Mutating an antibody Fv against L-rhamnose mutarotase

The antibody covered a largely helical surface of L-rhamnose mutarotase from Oceanobacillus iheyensis, where a loop tryptophan, a proline and a phenylalanine lay among lysines and glutamates. All structures were modeled, and their consequences for binding are estimates that no experiment has checked.

Target sequence: MKRKGFIMTVYPDKHDEYEKRHNEIWPEMVAELKKHGAHNYSIFLDKQTNQLFGYIEIEDEEKWSKMAETSINQKWWKFMKPVMKTNSDDSPVSTDLTEVFHMD

Starting Fv: VH: EVQLVQSGAEVKKPGESLKISCKGSGYTDDTLGIGWVRQMPGKGLEWMGIITPEALFKRYSPSFQGQVTISADKSITTAYLQWSSLKASDTAMYYCARFIHLRDPDDLELWGQGTLVTVSS VL: DIVMTQTPLSSPVTLGQPASISCRSSQSLYLFDDLYLLSWLQQRPGQPPRLLIYEASNRDSGVPDRFSGSGAGTDFTLKISRVEAEDVGVYYCMQNPYGKYTFGGGTKVEIK

Predicted complex (target, then binder):
Amino acid sequence: MKRKGFIMTVYPDKHDEYEKRHNEIWPEMVAELKKHGAHNYSIFLDKQTNQLFGYIEIEDEEKWSKMAETSINQKWWKFMKPVMKTNSDDSPVSTDLTEVFHMD
Amino acid sequence: EVQLVQSGAEVKKPGESLKISCKGSGYTDDTLGIGWVRQMPGKGLEWMGIITPEALFKRYSPSFQGQVTISADKSITTAYLQWSSLKASDTAMYYCARFIHLRDPDDLELWGQGTLVTVSS
Amino acid sequence: DIVMTQTPLSSPVTLGQPASISCRSSQSLYLFDDLYLLSWLQQRPGQPPRLLIYEASNRDSGVPDRFSGSGAGTDFTLKISRVEAEDVGVYYCMQNPYGKYTFGGGTKVEIK
């Protein structure tokens, strides 16, 4: 497993909607994430800064890299666009984090 | 040929357990959900819940949460609906379906033929 | 939960005449772009349901062009331009924009 951390940004007035949409995540989206090797996916919100901290464990980088190409993921990005900062291709604006500590 | 085939009709008494099956054939995409729908005699359709076998993800309608168990066995492409203790009010036709809420061009929505469950003393 | 309301409950129609079925949702079924996740199902007597229309207006494969779907937001319509004997049955709208599925109460189409 490889561990990845990243930061995204939710719009200040969309905290509750962001949480609601994830609580009601599409069953096919969960299945697609697992198919592409995702494990222990958590997203934390800092309400003061509107930052979303993502943590995910992946089985394989090449396998995971194909997730973005899937139809279901592309539709999820379009769906989430009104509530968060996105790039021109609808992907979330994201900053990769460096792991500085891990304990089993 | 792509189809969903359900187990045969059941006649049961109140308090008995039951597990009915829905076997898929001819399809290979296991990311799609298999759902269960109840139709009481002379009534409309009621969504009971959905399962995506690979993700072990389940979602129940609030009306059916805790009333039934939905499960799957991917190795034989089969979904199940089960009761631990049947009631006379469980008498109904039960359909399985491959629900597609976001369609791709080659997706197929499929319905099983139905399983009639009769529960009477 | 989203409530789906169908009208009419029963639609007796003369062969060859049009039928129109309405479905109203308690919340918008909008997902993104111009996409509304509203489906129409047909259930002929003694048969399982069959998909007719998906995404509010798209006919499923093999569905005759006399069936058409329209609508946006909370208000959707299924039309049968010329009812045939084989169109007898119960029609249901169904929504699923958030991975939760809800059916309308059904509309019975019958020949008078």
């Amino acid at each position: 497993m490889k561990r990845k951390g990243f930061i995204m940004t939710v719009y200040p007035d969309k905290h509750d909607e962001y949480e609601k949409r994830h609580n009601e995540i599409w069953p096919e989206m969960v299945a697609e994430l697992k198919k592409h090797g995702a494990h222990n996916y958590s997203i934390f919100l800092d309400k003061q800064t509107n930052q979303l901290f993502g943590y995910i464990e992946i089985e394989d980088e090449e396998k995971w890299s194909k997730m973005a190409e899937t139809s279901i993921n592309q539709k999820w990005w379009k769906f989430m666009k009104p509530v968060m900062k996105t790039n021109s291709d609808d992907s979330p604006v994201s900053t990769d984090l460096t792991e500085v500590f891990h304990m089993d | 040929e792509v189809q969903l085939v359900q187990s045969g009709a059941e006649v049961k008494k109140p308090g008995e357990s039951l597990k009915i099956s829905c076997k898929g054939s001819g399809y290979t995409d296991d990311t799609l959900g298999i759902g269960w729908v109840r139709q009481m005699p002379g009534k409309g359709l009621e969504w009971m819940g959905i399962i995506t076998p690979e993700a072990l993800f389940k979602r129940y309608s609030p009306s059916f949460q805790g009333q039934v168990t939905i499960s799957a066995d991917k190795s034989i492409t089969t979904a199940y609906l089960q009761w631990s203790s049947l009631k006379a009010s469980d008498t109904a036709m039960y359909y399985c379906a491959r629900f597609i809420h976001l369609r791709d061009p080659d997706d197929l929505e499929l319905w099983g033929q139905g399983t009639l469950v009769t529960v009477s003393s | 939960d989203i409530v789906m309301t169908q009208t009419p409950l029963s639609s007796p129609v003369t062969l060859g005449q049009p039928a129109s079925i309405s479905c109203r949702s308690s919340q918008s079924l909008y997902l993104f772009d111009d996409l509304y996740l509203l489906s129409w199902l047909q259930q002929r007597p003694g048969q399982p349901p069959r998909l007719l229309i998906y995404e509010a207006s798209n006919r499923d494969s093999g569905v005759p062009d006399r069936f058409s779907g329209s609508g946006a937001g909370t208000d959707f319509t299924l039309k049968i331009s010329r009812v045939e004997a084989e169109d007898v049955g119960v029609y249901y709208c169904m929504q699923n924009p958030y991975g939760k599925y809800t059916f309308g109460g059904g509309t019975k189409v019958e020949i008078k």

Numbering is sequential along each chain, and residues without a heavy-chain or light-chain label belong to the target. Initially, the first two heavy-chain loops met P27, V30, A31, K34 and K35, while the third reached W26, E28, S71 and K75. The light chain covered E24, W26, K75, K78 and F79. Each step mutated the best design so far, called the reference, and only an improvement replaced it.

Step 1. Heavy-chain A55→D replaced an alanine resting on V30, A31 and K34, and light-chain G99→S a glycine grazing W26 and P27. The predicted effect was probably negative. The serine hydrogen-bonded to the E24 and I25 backbone, but the aspartate found no steady partner, so packing may have been sacrificed for an unpaired charge.

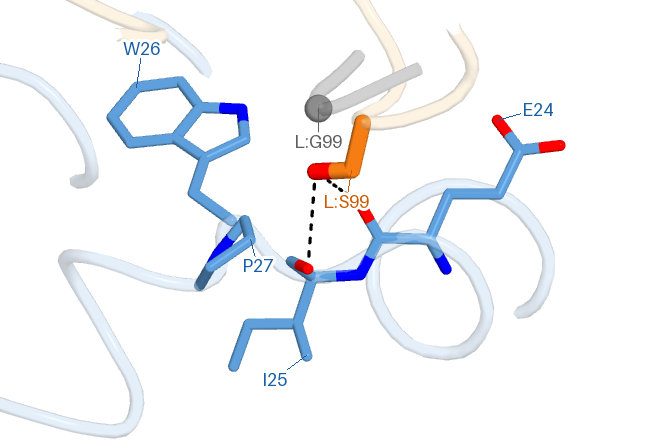
Light-chain G99→S beside E24 to P27, with the old residue gray, the new orange and the target blue. Dashes in these pictures mark polar contacts in a single prediction; a bond that most other predictions lack is treated as absent in the text.

Step 2. Heavy-chain L102→Y altered a contact with W26 and K75, and light-chain F32→E one with K75, K78 and F79. Predicted binding was about the same. The tyrosine added contact with F79, while the glutamate paired with K81 but approached the like-charged D90. Gains and losses perhaps canceled.

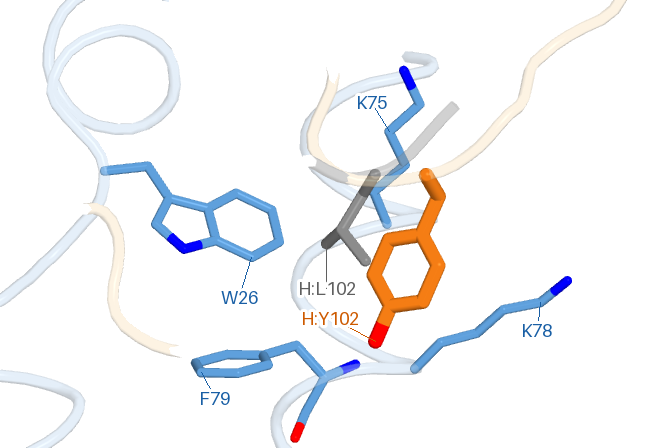
Heavy-chain L102→Y near W26, K75 and F79, with the old binder overlaid on the new pose.

Step 3. Heavy-chain L32→K changed a residue at the fringe of E28, and light-chain L31→R one lying against W26 and F79. The pair was predicted to impair binding. The lysine formed no salt bridge and the arginine lost W26, suggesting that this aromatic patch preferred a nonpolar neighbor.

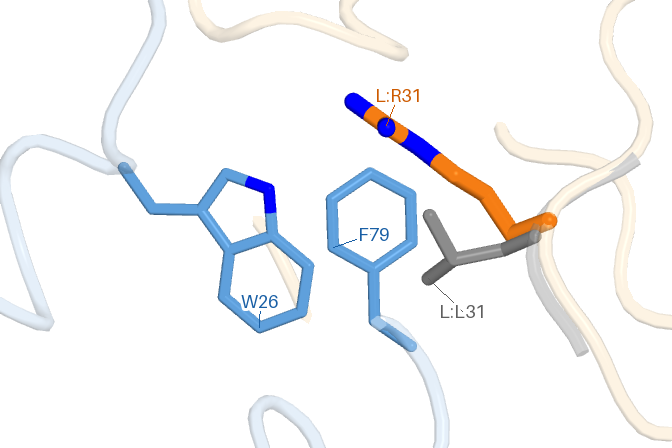
Light-chain L31→R beside W26 and F79.

Step 4. Heavy-chain F57→L shrank a side chain on P27 and V30, while heavy-chain R103→W replaced a residue whose backbone bonded to K75. The computed effect was neutral. The leucine kept its neighbors and added I25, and the tryptophan spread across E28, E32, S71 and I72. Packing lost elsewhere may have offset this broader coverage.

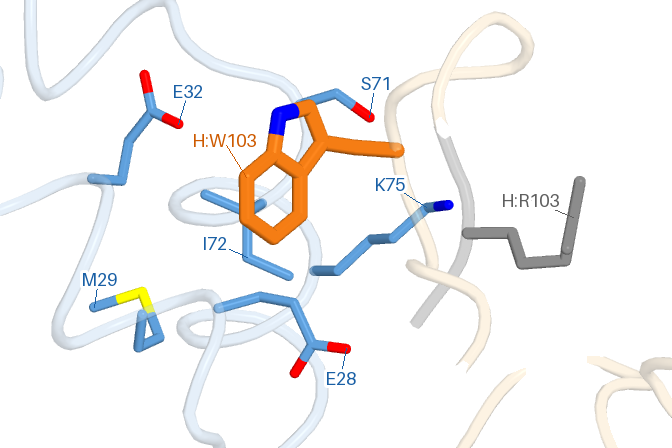
Heavy-chain R103→W among E28, E32, S71 and I72, with the old binder overlaid on the new pose.

Step 5. Heavy-chain F99→L, heavy-chain H101→F and light-chain D33→E changed residues that respectively grazed E28, lay against W26 and E28, and paired with K78. Predicted binding hardly moved. Each replacement kept its predecessor's partners, which probably explained the tolerance.

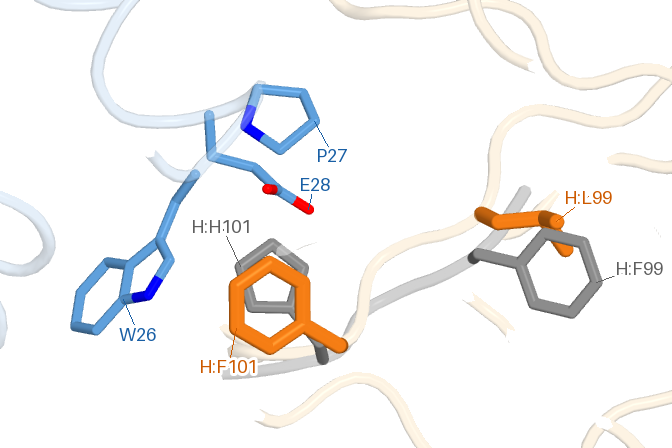
Heavy-chain H101→F and F99→L near W26, P27 and E28.

Step 6. Heavy-chain G33→P and light-chain P97→L replaced residues that only brushed E28 and W26, respectively. The result was computed to be favorable and became the reference. The new proline settled against P27 and E28, and the leucine's backbone hydrogen-bonded to W26. Replacing a proline frees a backbone NH, which plausibly allowed that bond, although either mutation could have supplied the gain.

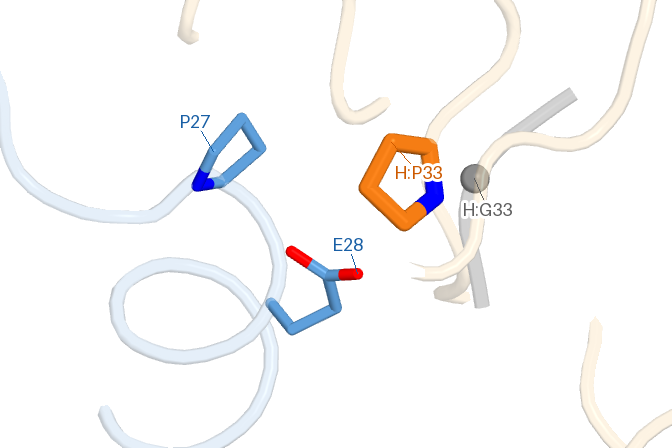
Heavy-chain G33→P beside P27 and E28.

Step 7. Heavy-chain F57→D removed a ring from I25 and V30, and light-chain G99→S added a side chain where glycine had skimmed E24 to P27. There was little predicted change. The aspartate retained only V30, while the serine made a backbone-to-backbone bond with E24, possibly compensating.

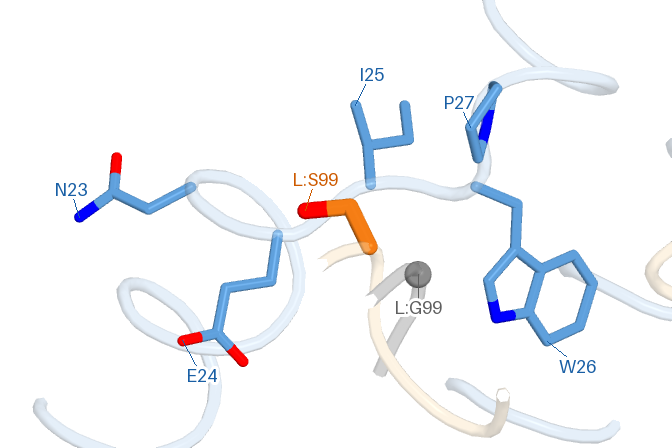
Light-chain G99→S alongside N23 to P27.

Step 8. Heavy-chain F57→D, at the same I25 and V30 contact, came with heavy-chain H101→F, whose histidine had touched and hydrogen-bonded to W26 and E28. The predicted effect was negative. The aspartate had no steady contact, and the phenylalanine preserved packing but lost the W26 bond. Since phenylalanine had been tolerated in step 5, the cost may have lain in the combined losses.

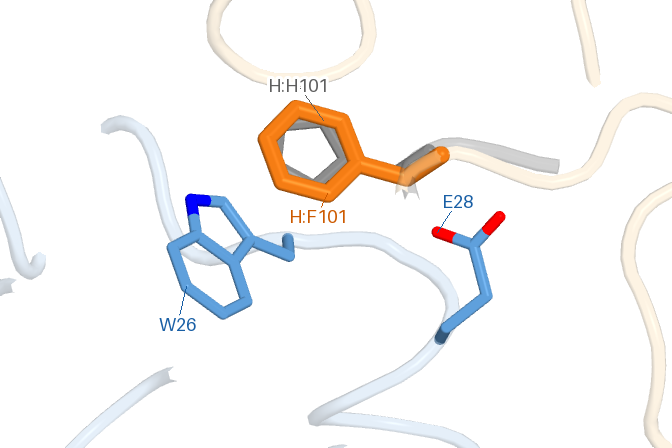
Heavy-chain H101→F beside W26 and E28.

Step 9. Heavy-chain E54→Y changed a residue scarcely reaching K34, light-chain F32→Y a ring on K75, K78 and F79, and light-chain G99→S the glycine skimming E24 to P27. Together they were predicted to improve binding, and all entered the reference. The heavy-chain tyrosine lay along K34 and K35, the light-chain tyrosine kept the old contacts, and the serine met P27. Aromatic rings suit the hydrocarbon stems of lysines, a possible source of the shared gain.

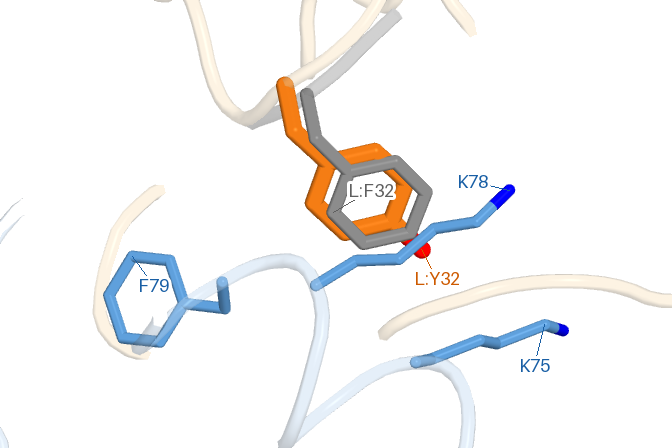
Light-chain F32→Y among K75, K78 and F79.

Step 10. Heavy-chain R103→Y replaced an arginine now only grazing K75, and light-chain Y32→Q removed the ring from K75, K78 and F79. This was computed to be unfavorable. The tyrosine made no lasting contact and the glutamine shifted to P82, so the vacated aromatic site was a likely cause.

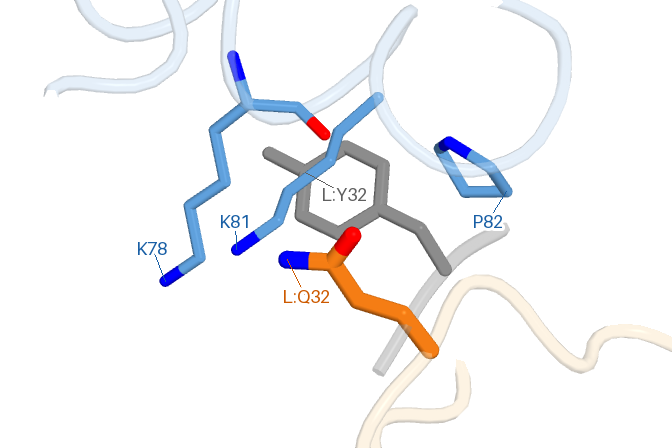
Light-chain Y32→Q near K78, K81 and P82, with the old binder overlaid on the new pose.

Step 11. Heavy-chain T52→V altered a contact with P27 and A31, while heavy-chain L108→E changed a residue with no steady target partner. Predicted binding stayed about level. Valine, similar in shape to threonine, kept both neighbors, and the glutamate remained unengaged. The threonine hydroxyl appeared dispensable.

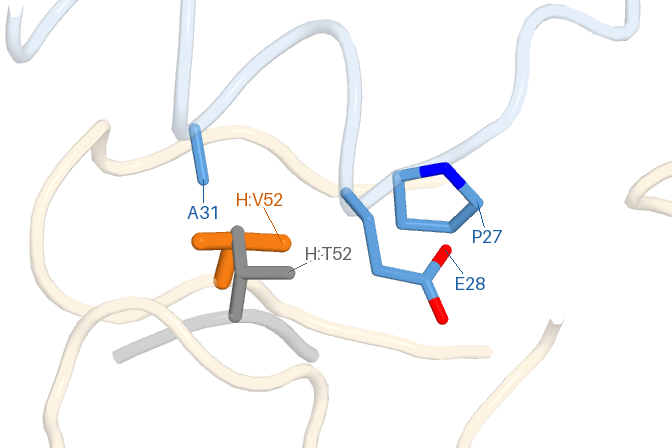
Heavy-chain T52→V near P27, E28 and A31.

Step 12. Heavy-chain Y54→E withdrew the ring from K34 and K35, and heavy-chain H101→I replaced a residue resting on W26 and bonded through its backbone to E28. The mutations were predicted to impair binding. The isoleucine preserved those contacts, but the glutamate lost K35 and formed no salt bridge with K34. This hinted that packing served that position better than charge.

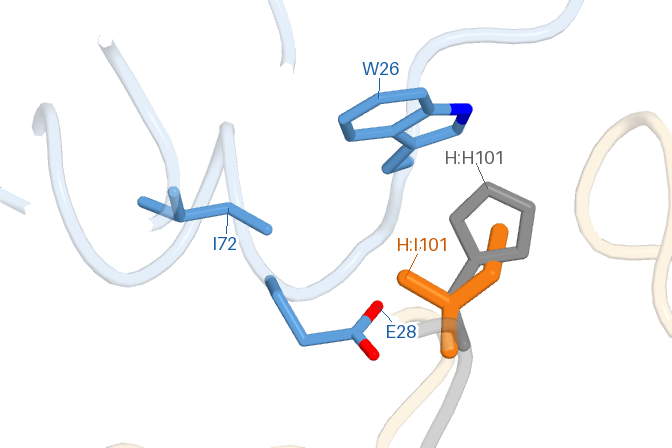
Heavy-chain H101→I near W26, E28 and I72.

Step 13. Heavy-chain H101→W enlarged the residue at W26 and E28, heavy-chain D104→Q neutralized the salt-bridge partner of K75, and light-chain S99→L enlarged the residue on P27. The predicted effect was strongly negative. The antibody could not be placed reliably, leaving no contacts to interpret. Crowding around W26 and the missing charge were both possible causes.

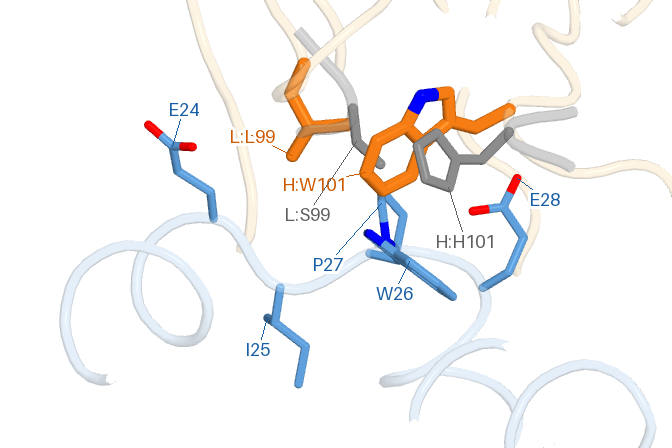
Heavy-chain H101→W and light-chain S99→L near E24 to E28.

Step 14. Heavy-chain F57→D took a ring off P27 and V30, and light-chain Y32→F removed the hydroxyl from the ring on K75, K78 and F79. The pair was computed to be slightly unfavorable. The phenylalanine held its site, whereas the aspartate hardly reached P27 and V30, suggesting a small packing penalty.

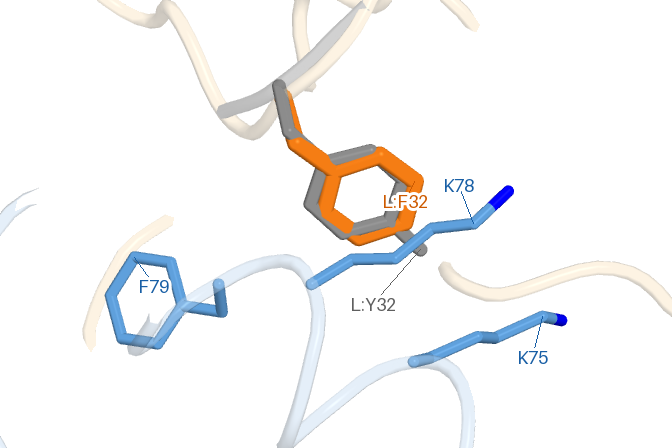
Light-chain Y32→F beside K75, K78 and F79.

Step 15. Heavy-chain L32→A shortened a residue brushing E28, heavy-chain H101→F changed the contact with W26 and E28, and light-chain Y32→F the one with K75, K78 and F79. Predicted binding was essentially unchanged. The alanine gave up only a marginal contact and both rings kept their partners, apparently preserving what mattered.

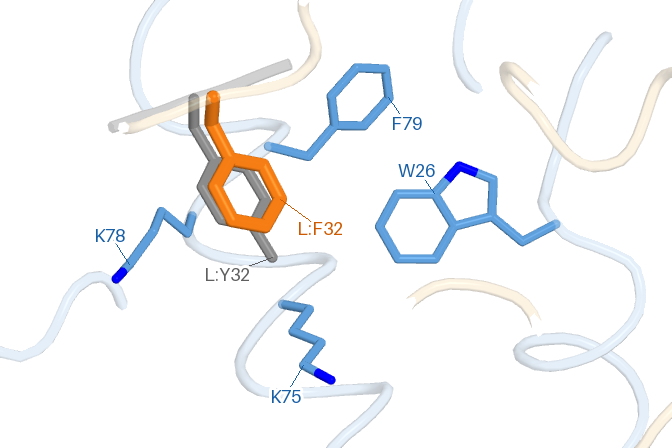
Light-chain Y32→F with W26, K75, K78 and F79.

Step 16. Heavy-chain A55→D replaced an alanine touching V30, A31 and K34, with a backbone bond to the last, and heavy-chain F57→D replaced the ring on P27 and V30. The predicted effect was positive, making this the reference. Heavy-chain D55 formed a salt bridge with K34, while heavy-chain D57 merely grazed P27. That bridge had been absent in step 1, so the changed neighbors at heavy-chain 54 and 57 may have helped position the charge.

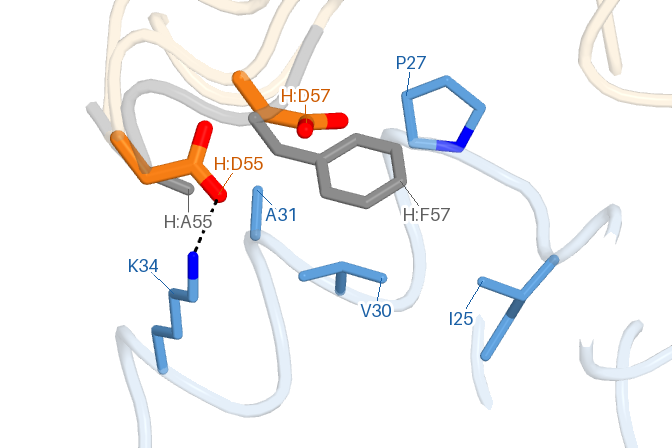
Heavy-chain A55→D and F57→D near P27, V30, A31 and K34.

Step 17. Heavy-chain D57→F restored a ring where aspartate had grazed P27, and light-chain Y32→F altered the ring on K75, K78 and F79. This was predicted to impair binding. Packing on P27 and V30 returned and the light-chain ring kept its partners, but heavy-chain H101 lost E28 and heavy-chain L102 lost its backbone bond to K75. The mutated residues' own contacts did not explain the decline, which may have reflected a wider shift.

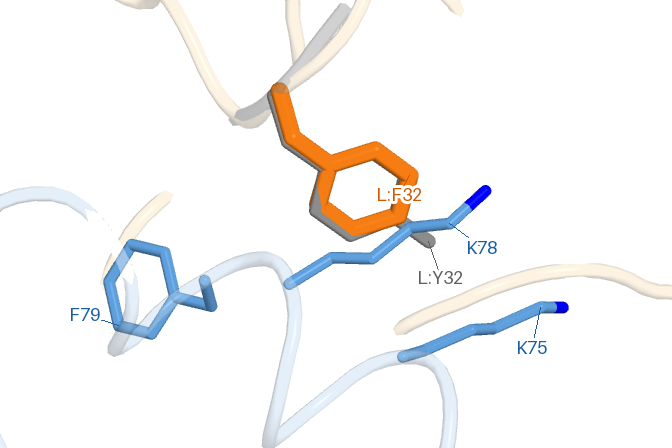
Light-chain Y32→F against K75, K78 and F79.

The best design came from step 16 and was predicted to bind far better than the start. It carried heavy-chain G33→P, E54→Y, A55→D and F57→D, with light-chain F32→Y, P97→L and G99→S.

Final Fv: VH: EVQLVQSGAEVKKPGESLKISCKGSGYTDDTLPIGWVRQMPGKGLEWMGIITPYDLDKRYSPSFQGQVTISADKSITTAYLQWSSLKASDTAMYYCARFIHLRDPDDLELWGQGTLVTVSS VL: DIVMTQTPLSSPVTLGQPASISCRSSQSLYLYDDLYLLSWLQQRPGQPPRLLIYEASNRDSGVPDRFSGSGAGTDFTLKISRVEAEDVGVYYCMQNLYSKYTFGGGTKVEIK

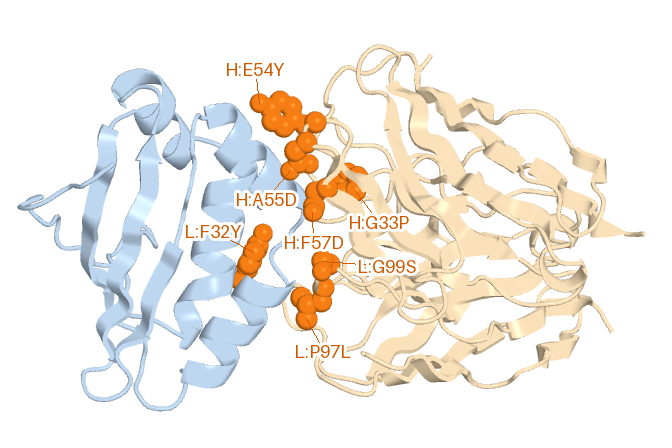
The final complex, with the target pale blue, the binder pale orange and the mutated side chains as orange spheres.

Because mutations always came in groups, preferences at single positions remained inferences. Around W26, P27, E28 and F79, the predictions favored close, largely nonpolar packing: proline at heavy-chain 33, leucine at heavy-chain 102 and at light-chain 31 and 97, histidine or a similar ring at heavy-chain 101, and a small residue at light-chain 99. At the lysines they favored rings beside acids, with heavy-chain Y54 on K34 and K35, heavy-chain D55 paired with K34, an aromatic residue at light-chain 32 on K75 and K78, and heavy-chain D104 and light-chain D33 pairing with those two. Aspartate at heavy-chain 57 was favored only alongside heavy-chain D55. The predictions disfavored combinations that put arginine at light-chain 31, glutamine at light-chain 32 or glutamate at heavy-chain 54, and above all the one that added bulk near W26 and P27 while removing the acid facing K75.